Q: The target is an ImmA/IrrE family metallo-endopeptidase from Bifidobacterium: MGYEDLLAEALRLGVKVRERELSPGRCGCYYAPGRLIIIDETLPDFARRCTLVHELVHARHHDRGCGTTYGAKAERRARRETALRLINPTEYAIAERMYEGDSFLIAQALDVTVQVVEDYKEMLHDSVAV

The starting nanobody, numbered sequentially along its chain, is: EVQLVESGGGLVQPGGSLTLSCAASGFTVSDYSMAWYRQAPGKKRELVAAILRSGKTLYMDSVKGRFTISRDNAKNSVYLQMNSLRAEDTAVYYCARYSDGGVKLFSWGQGTLVTVSS

In silico complex, binder last:
């Protein structure tokens, strides 16, 4: 799943994507009134891709929150859906075995952020508990 | 039928290099995650390197920076380039394919022996 494929998805949703420098600690946002995603231009490629997937989830659900925090429920949904989109279960299992569950090494190997890996692990725990 | 045939093993001095090859038949290598495992005498078989369906590569810590896994779709083959070899790399090396969608190994070959000795 490449960045250009994600830009094409944004276009199909009627969502504009712009890259610019954001405040420290903010990777991206979705501004619902303008149907606009903003991605921090200083991010490395893998982080920009993860951030765009995350903001596309907010856009798909018409979440409101650009310039403010999203509600906890909306943010949890976005993190969960992002992990499901970016992590292939077979690839994760091989990486987990290789690196004995180290989230940093798994994230490097799968070309995603550590947060995406941590969110995926949380999903697995939730599934097993049921 | 699925077959994996390893080759390229041999005797090499410490610091030397070898390229292992794995010729696959009965499936397309780019459709599956592929791996190299090794087994030293008296030790358990261990995962050395993997190349995922996506093309991402994984390495055990002790070989990172020295070994490179790759695939060639035109030759339907997987390779392990081994550089800066050490005595601890002495083992039988096996090419393996993972199952489609599963975490289990589906099959592997007969292995090729790598001996690193002065």

A: All structures here are computer-generated, and the binding effects are predicted from them rather than measured.

Q: Say we give the binder glutamate in place of Lys104 and valine in place of Phe106. Gain, loss, or no real change?

A: A predicted gain, so this becomes the working design. The starting nanobody has no reliable placement on the target. Neither new CDR3 residue makes a steady contact, so contacts don't explain the gain.

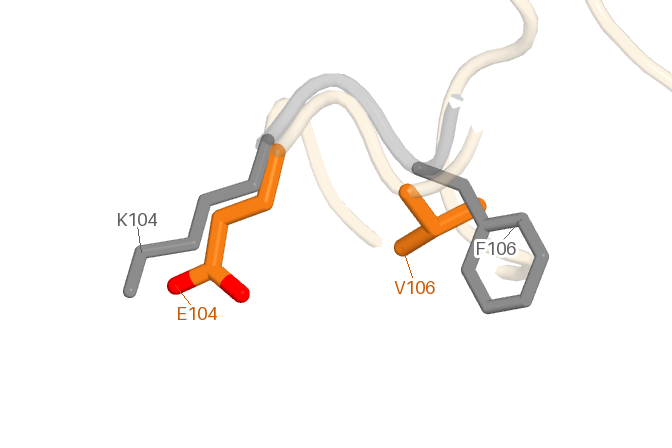
Glutamate in place of Lys104 and valine in place of Phe106, with old side chains gray, new ones orange, and no target residue (otherwise blue) near enough to draw. Each close-up shows one of several predicted models, with close polar atoms joined by dashes; the description keeps to bonds found in a majority of the models.

Q: Is the mutant with arginine in place of Tyr98 a stronger or weaker binder?

A: Much weaker, by prediction. Tyr98 in CDR3 rests against the target's Ile94, while the mutant cannot be placed confidently. A charged side chain probably suits that hydrophobic spot poorly.

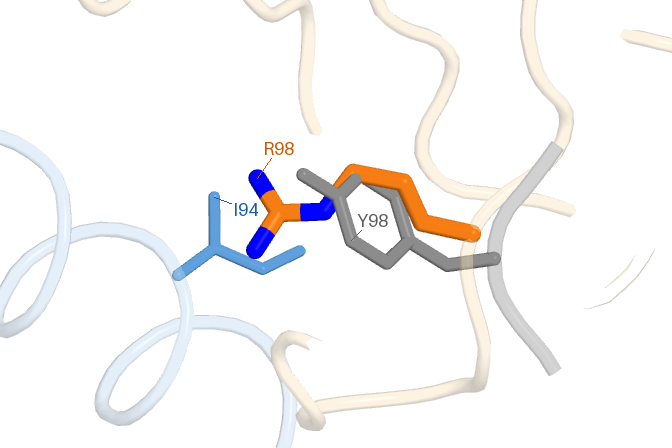
Arginine in place of Tyr98, overlaid on the earlier pose beside target Ile94.

Q: Would tyrosine in place of Ser33 make the binder better?

A: Probably not; predicted binding is far worse. Ser33 in CDR1 grazes the target's Glu91 and Ile94, and with tyrosine no convincing pose emerges. The ring may be too large for the space.

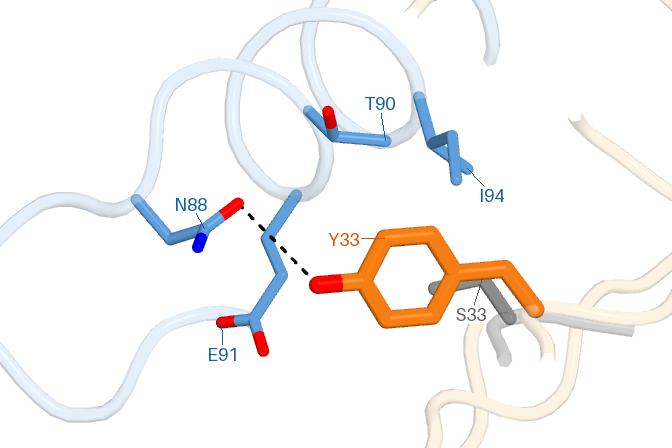
Tyrosine in place of Ser33, with target Asn88, Thr90, Glu91 and Ile94.

Q: Does the mutant with asparagine in place of Ser54 and tyrosine in place of Leu58 bind more strongly?

A: No, it is computed to be far weaker, with no dependable pose. In CDR2, Ser54 hydrogen-bonds to the target's Glu91, and Leu58 nestles against target Ala95, Met98, Tyr99 and Ala109. Disturbed bonding or a crowded hydrophobic patch could be responsible.

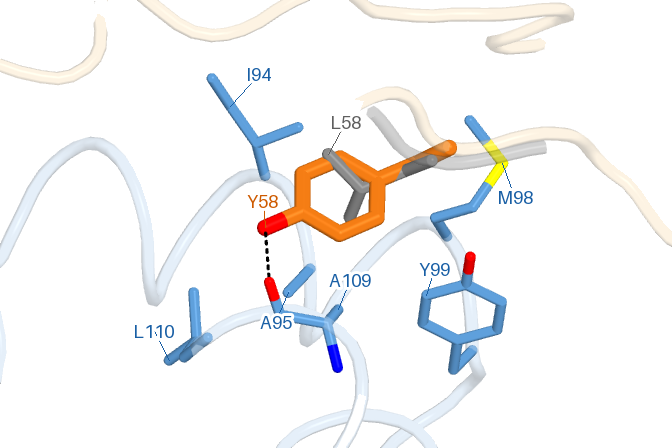
Tyrosine in place of Leu58, with target Ala95, Met98, Tyr99 and Ala109.

Q: Do tyrosine in place of Arg53 and threonine in place of Ser54 leave binding unchanged?

A: No, predicted binding goes down. Arg53 in CDR2 only brushes the target's Glu91, to which Ser54 bonds, and the mutant's placement is uncertain. Losing a positive charge near that acid may hurt, as may threonine's branching.

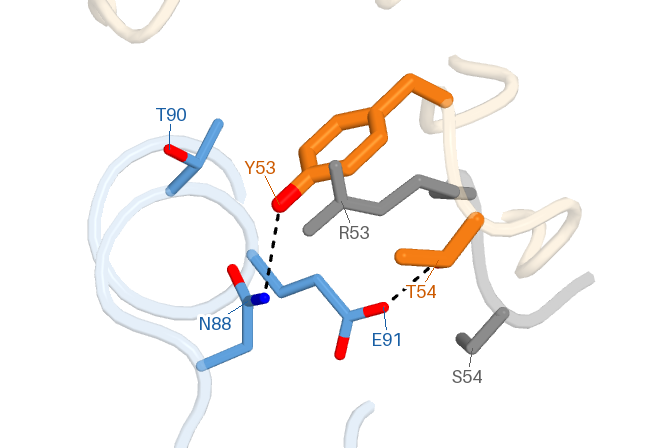
Tyrosine in place of Arg53 and threonine in place of Ser54, with target Asn88, Thr90 and Glu91.

Q: Suppose we use glutamate in place of Arg53 and lysine in place of Ser54. Gain, loss, or no real change?

A: A predicted loss, again without a trustworthy pose. The target's Glu91 might repel the new glutamate, and lysine may be too long to reproduce serine's hydrogen bonding.

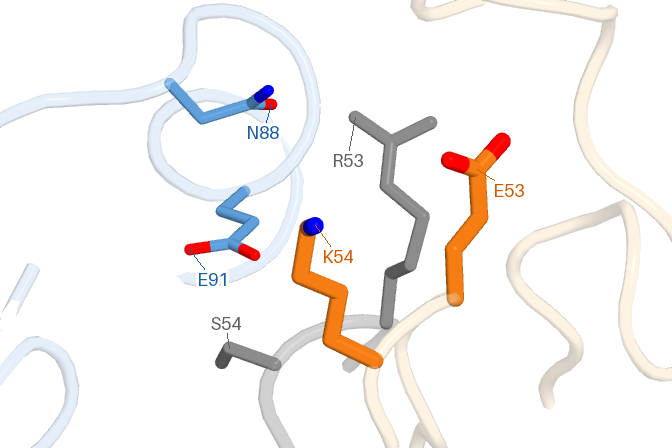
Glutamate in place of Arg53 and lysine in place of Ser54, with target Asn88 and Glu91.

Q: With proline in place of Ser33, is binding stronger or weaker?

A: Stronger, as modelled, and the working design keeps it. Proline sits against the target's Glu91 and Ile94, which serine hardly reaches, so its compact ring plausibly fills a small gap.

Elsewhere, binder Tyr37 gains a hydrogen bond to target Arg97, binder Arg53 a backbone hydrogen bond to Glu91, and binder Tyr98 a contact with target Thr90. The binder's Ser54 loses its bonds to Glu91, and its Lys56 leaves target Leu110.

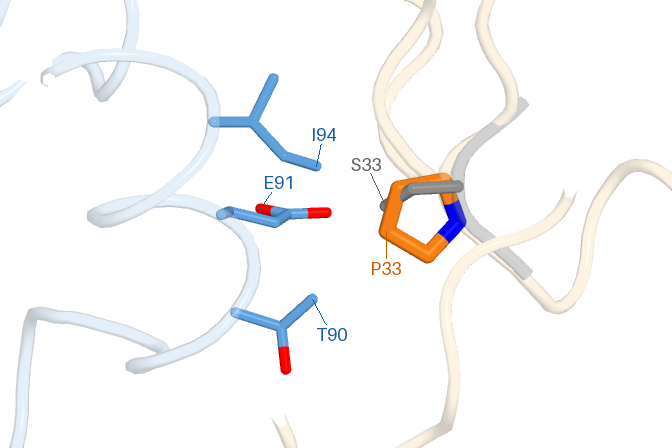
Proline in place of Ser33, with target Thr90, Glu91 and Ile94.

Q: Would phenylalanine in place of Tyr98 improve the binder?

A: Probably not; the prediction is worse. Without its hydroxyl, the ring keeps target Ile94 but loses Thr90. Target Glu91 loses its packing with Pro33 and its backbone hydrogen bond with Arg53. Binder Tyr59 and Val103 gain backbone hydrogen bonds to target Tyr99 and Arg97, respectively, apparently without compensating.

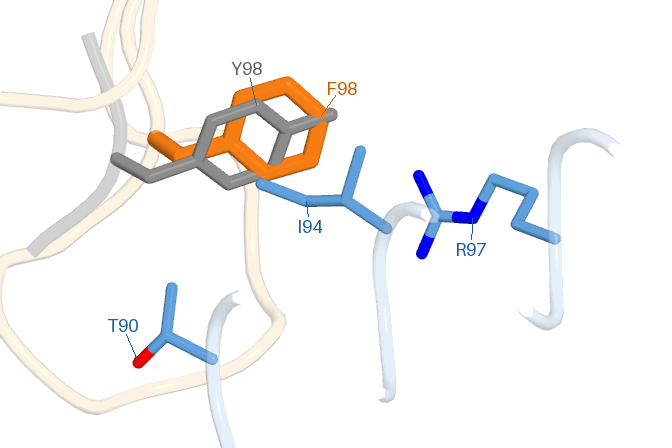
Phenylalanine in place of Tyr98, with target Thr90, Ile94 and Arg97.

Q: Is the mutant with asparagine in place of Pro33 and phenylalanine in place of Ala50 stronger than the working design?

A: No, it is predicted to be far weaker and has no clear pose. It gives up proline's packing on target Glu91 and Ile94. Ala50 in CDR2 lightly touches target Ile94 and Met98, where phenylalanine may not fit. Either mutation could be the cause.

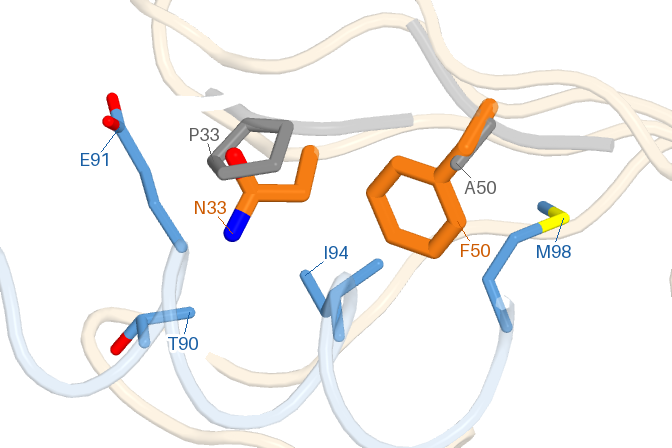
Asparagine in place of Pro33 and phenylalanine in place of Ala50, with target Glu91, Ile94 and Met98.

Q: Does lysine in place of Arg53 leave binding unchanged?

A: No, computed binding falls sharply. Arg53 now makes a salt bridge and a backbone hydrogen bond with target Glu91, whereas the mutant cannot be placed reliably. Lysine keeps the charge, so arginine's reach or its broad guanidinium group probably matters.

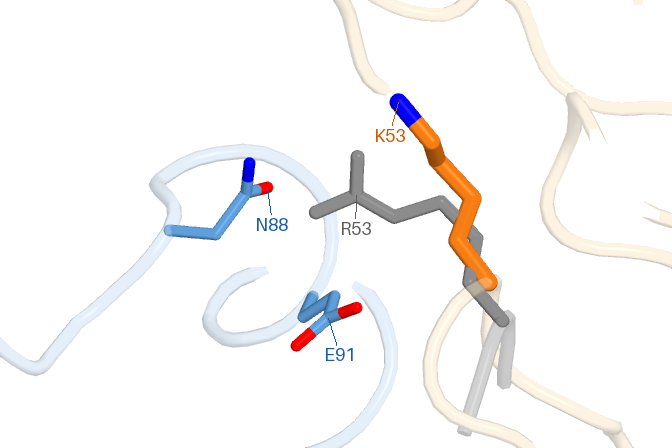
Lysine in place of Arg53, with target Asn88 and Glu91.

Q: Say we put glutamate in place of Gly102 and lysine in place of Val103. Gain, loss, or no real change?

A: A predicted gain, and both are carried forward. In CDR3, Gly102 skims target Thr90 and Val103 leans on target Ala93. Neither replacement holds a steady contact, so the contacts leave this improvement unexplained.

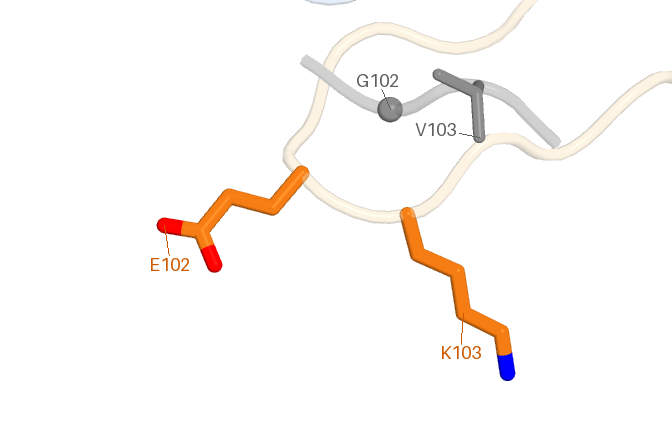
Glutamate in place of Gly102 and lysine in place of Val103, with the old binder overlaid on the new pose and no target residue close enough to draw.

Q: Is the mutant with isoleucine in place of Leu58 stronger or weaker?

A: Much weaker, by prediction. Leucine fits against target Ala95, Met98, Tyr99 and Ala109, but isoleucine yields no convincing pose. It is similarly hydrophobic but branches nearer the backbone, suggesting that this patch selects for shape.

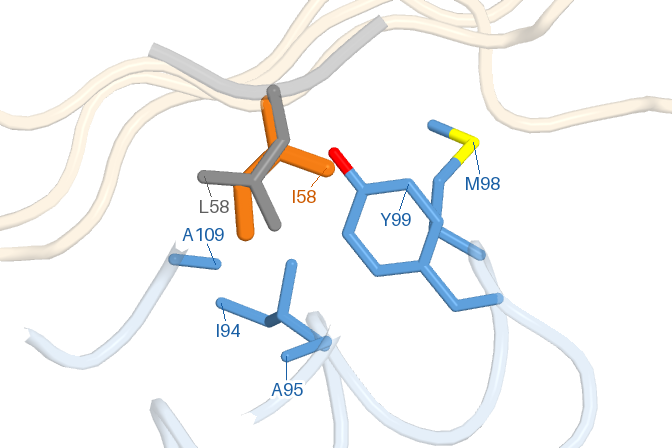
Isoleucine in place of Leu58, with target Ala95, Met98, Tyr99 and Ala109.

Q: Would isoleucine in place of Leu52 and leucine in place of Glu104 make the binder better?

A: Probably not; modelled binding looks far worse. Position 52 in CDR2 lies against target Glu91 either way, and Leu104 meets target Ala93, whereas glutamate has no steady partner. These contacts don't account for the drop or single out either mutation.

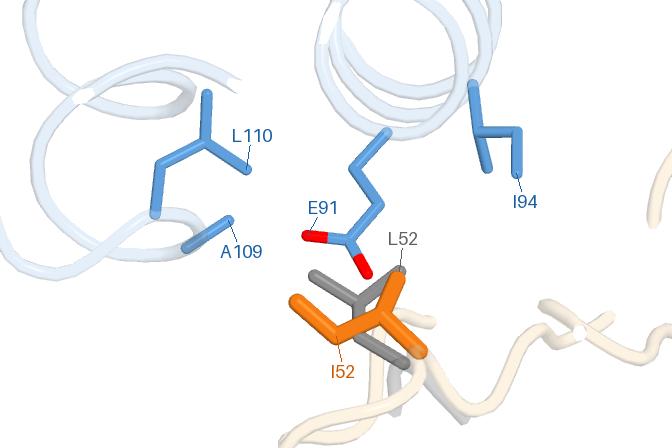
Isoleucine in place of Leu52, with target Glu91, Ile94, Ala109 and Leu110.

Q: Is the mutant with proline in place of Leu105 a stronger binder?

A: Yes, it is predicted to be stronger and becomes the working design. Neither residue steadily contacts the target, but binder Glu102 gains a backbone hydrogen bond to target Thr90, and binder Lys103 settles against target Ala93. Proline may hold CDR3 in a helpful shape.

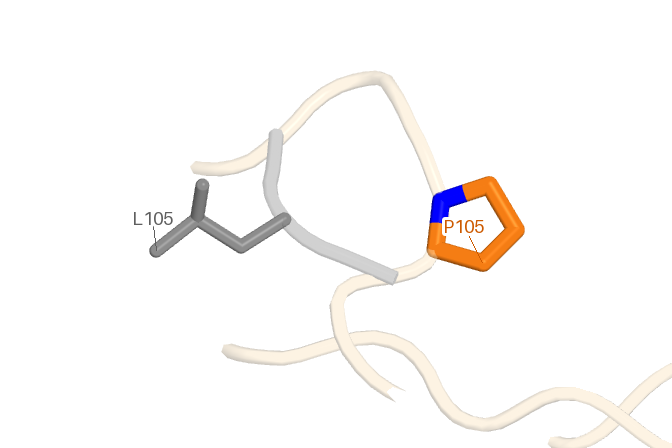
Proline in place of Leu105, with the old binder overlaid on the new pose and no target residue close enough to draw.

Q: Do leucine in place of Ala50 and tyrosine in place of Asp100 leave binding unchanged?

A: No, predicted binding drops steeply, and the pose becomes uncertain. Ala50 just reaches target Ile94 and Met98, while Asp100 in CDR3 grazes target Asn88 and Thr90. Extra bulk at either position could crowd the interface.

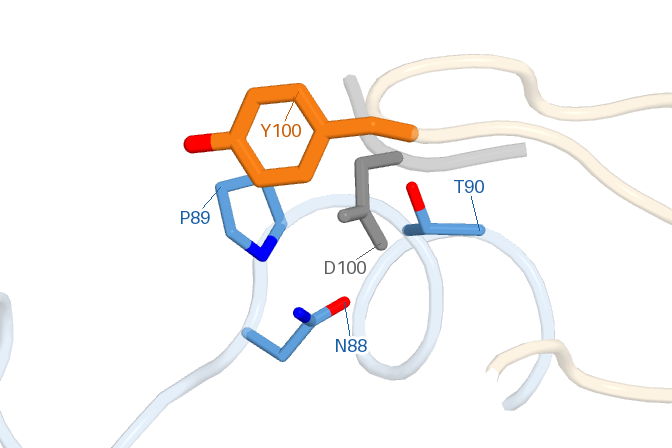
Tyrosine in place of Asp100, with target Asn88, Pro89 and Thr90.

Q: Which design ranks best overall?

A: The one carrying Pro33, Glu102, Lys103, Glu104, Pro105 and Val106: EVQLVESGGGLVQPGGSLTLSCAASGFTVSDYPMAWYRQAPGKKRELVAAILRSGKTLYMDSVKGRFTISRDNAKNSVYLQMNSLRAEDTAVYYCARYSDGEKEPVSWGQGTLVTVSS

It is predicted to bind far better than the start, with moderate confidence in its interface.

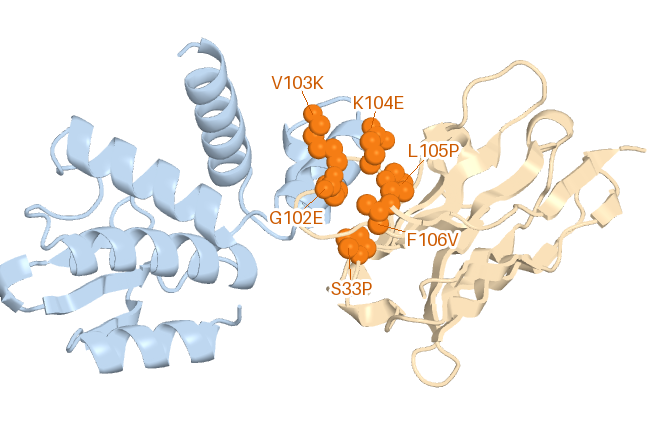
The whole complex, with the target pale blue, the binder pale orange, and side chains that differ from the start as orange spheres.

Q: What does this target want from a binder?

A: The predictions favor closely fitted hydrophobic side chains on its helices. Binder Leu58 covers the patch around target Met98 and Tyr99, binder Leu47 meets target Arg97 and Met98, and the binder's compact Pro33 and aromatic Tyr98 rest on target Ile94.

They also favor specific polar partners. Target Glu91 pairs with binder Arg53, with Leu52 alongside. Target Arg97 takes a hydrogen bond from binder Tyr37 and, in the best design, a salt bridge from Glu104. CDR3 makes backbone hydrogen bonds to target Thr90, perhaps helped by Pro105.

They disfavor tyrosine at binder position 33, arginine at 98 and possibly bulk at 50, which appears only in paired mutations. Even conservative mutations are best avoided at the key contacts: lysine at 53, isoleucine at 58 and phenylalanine at 98 all weaken predicted binding.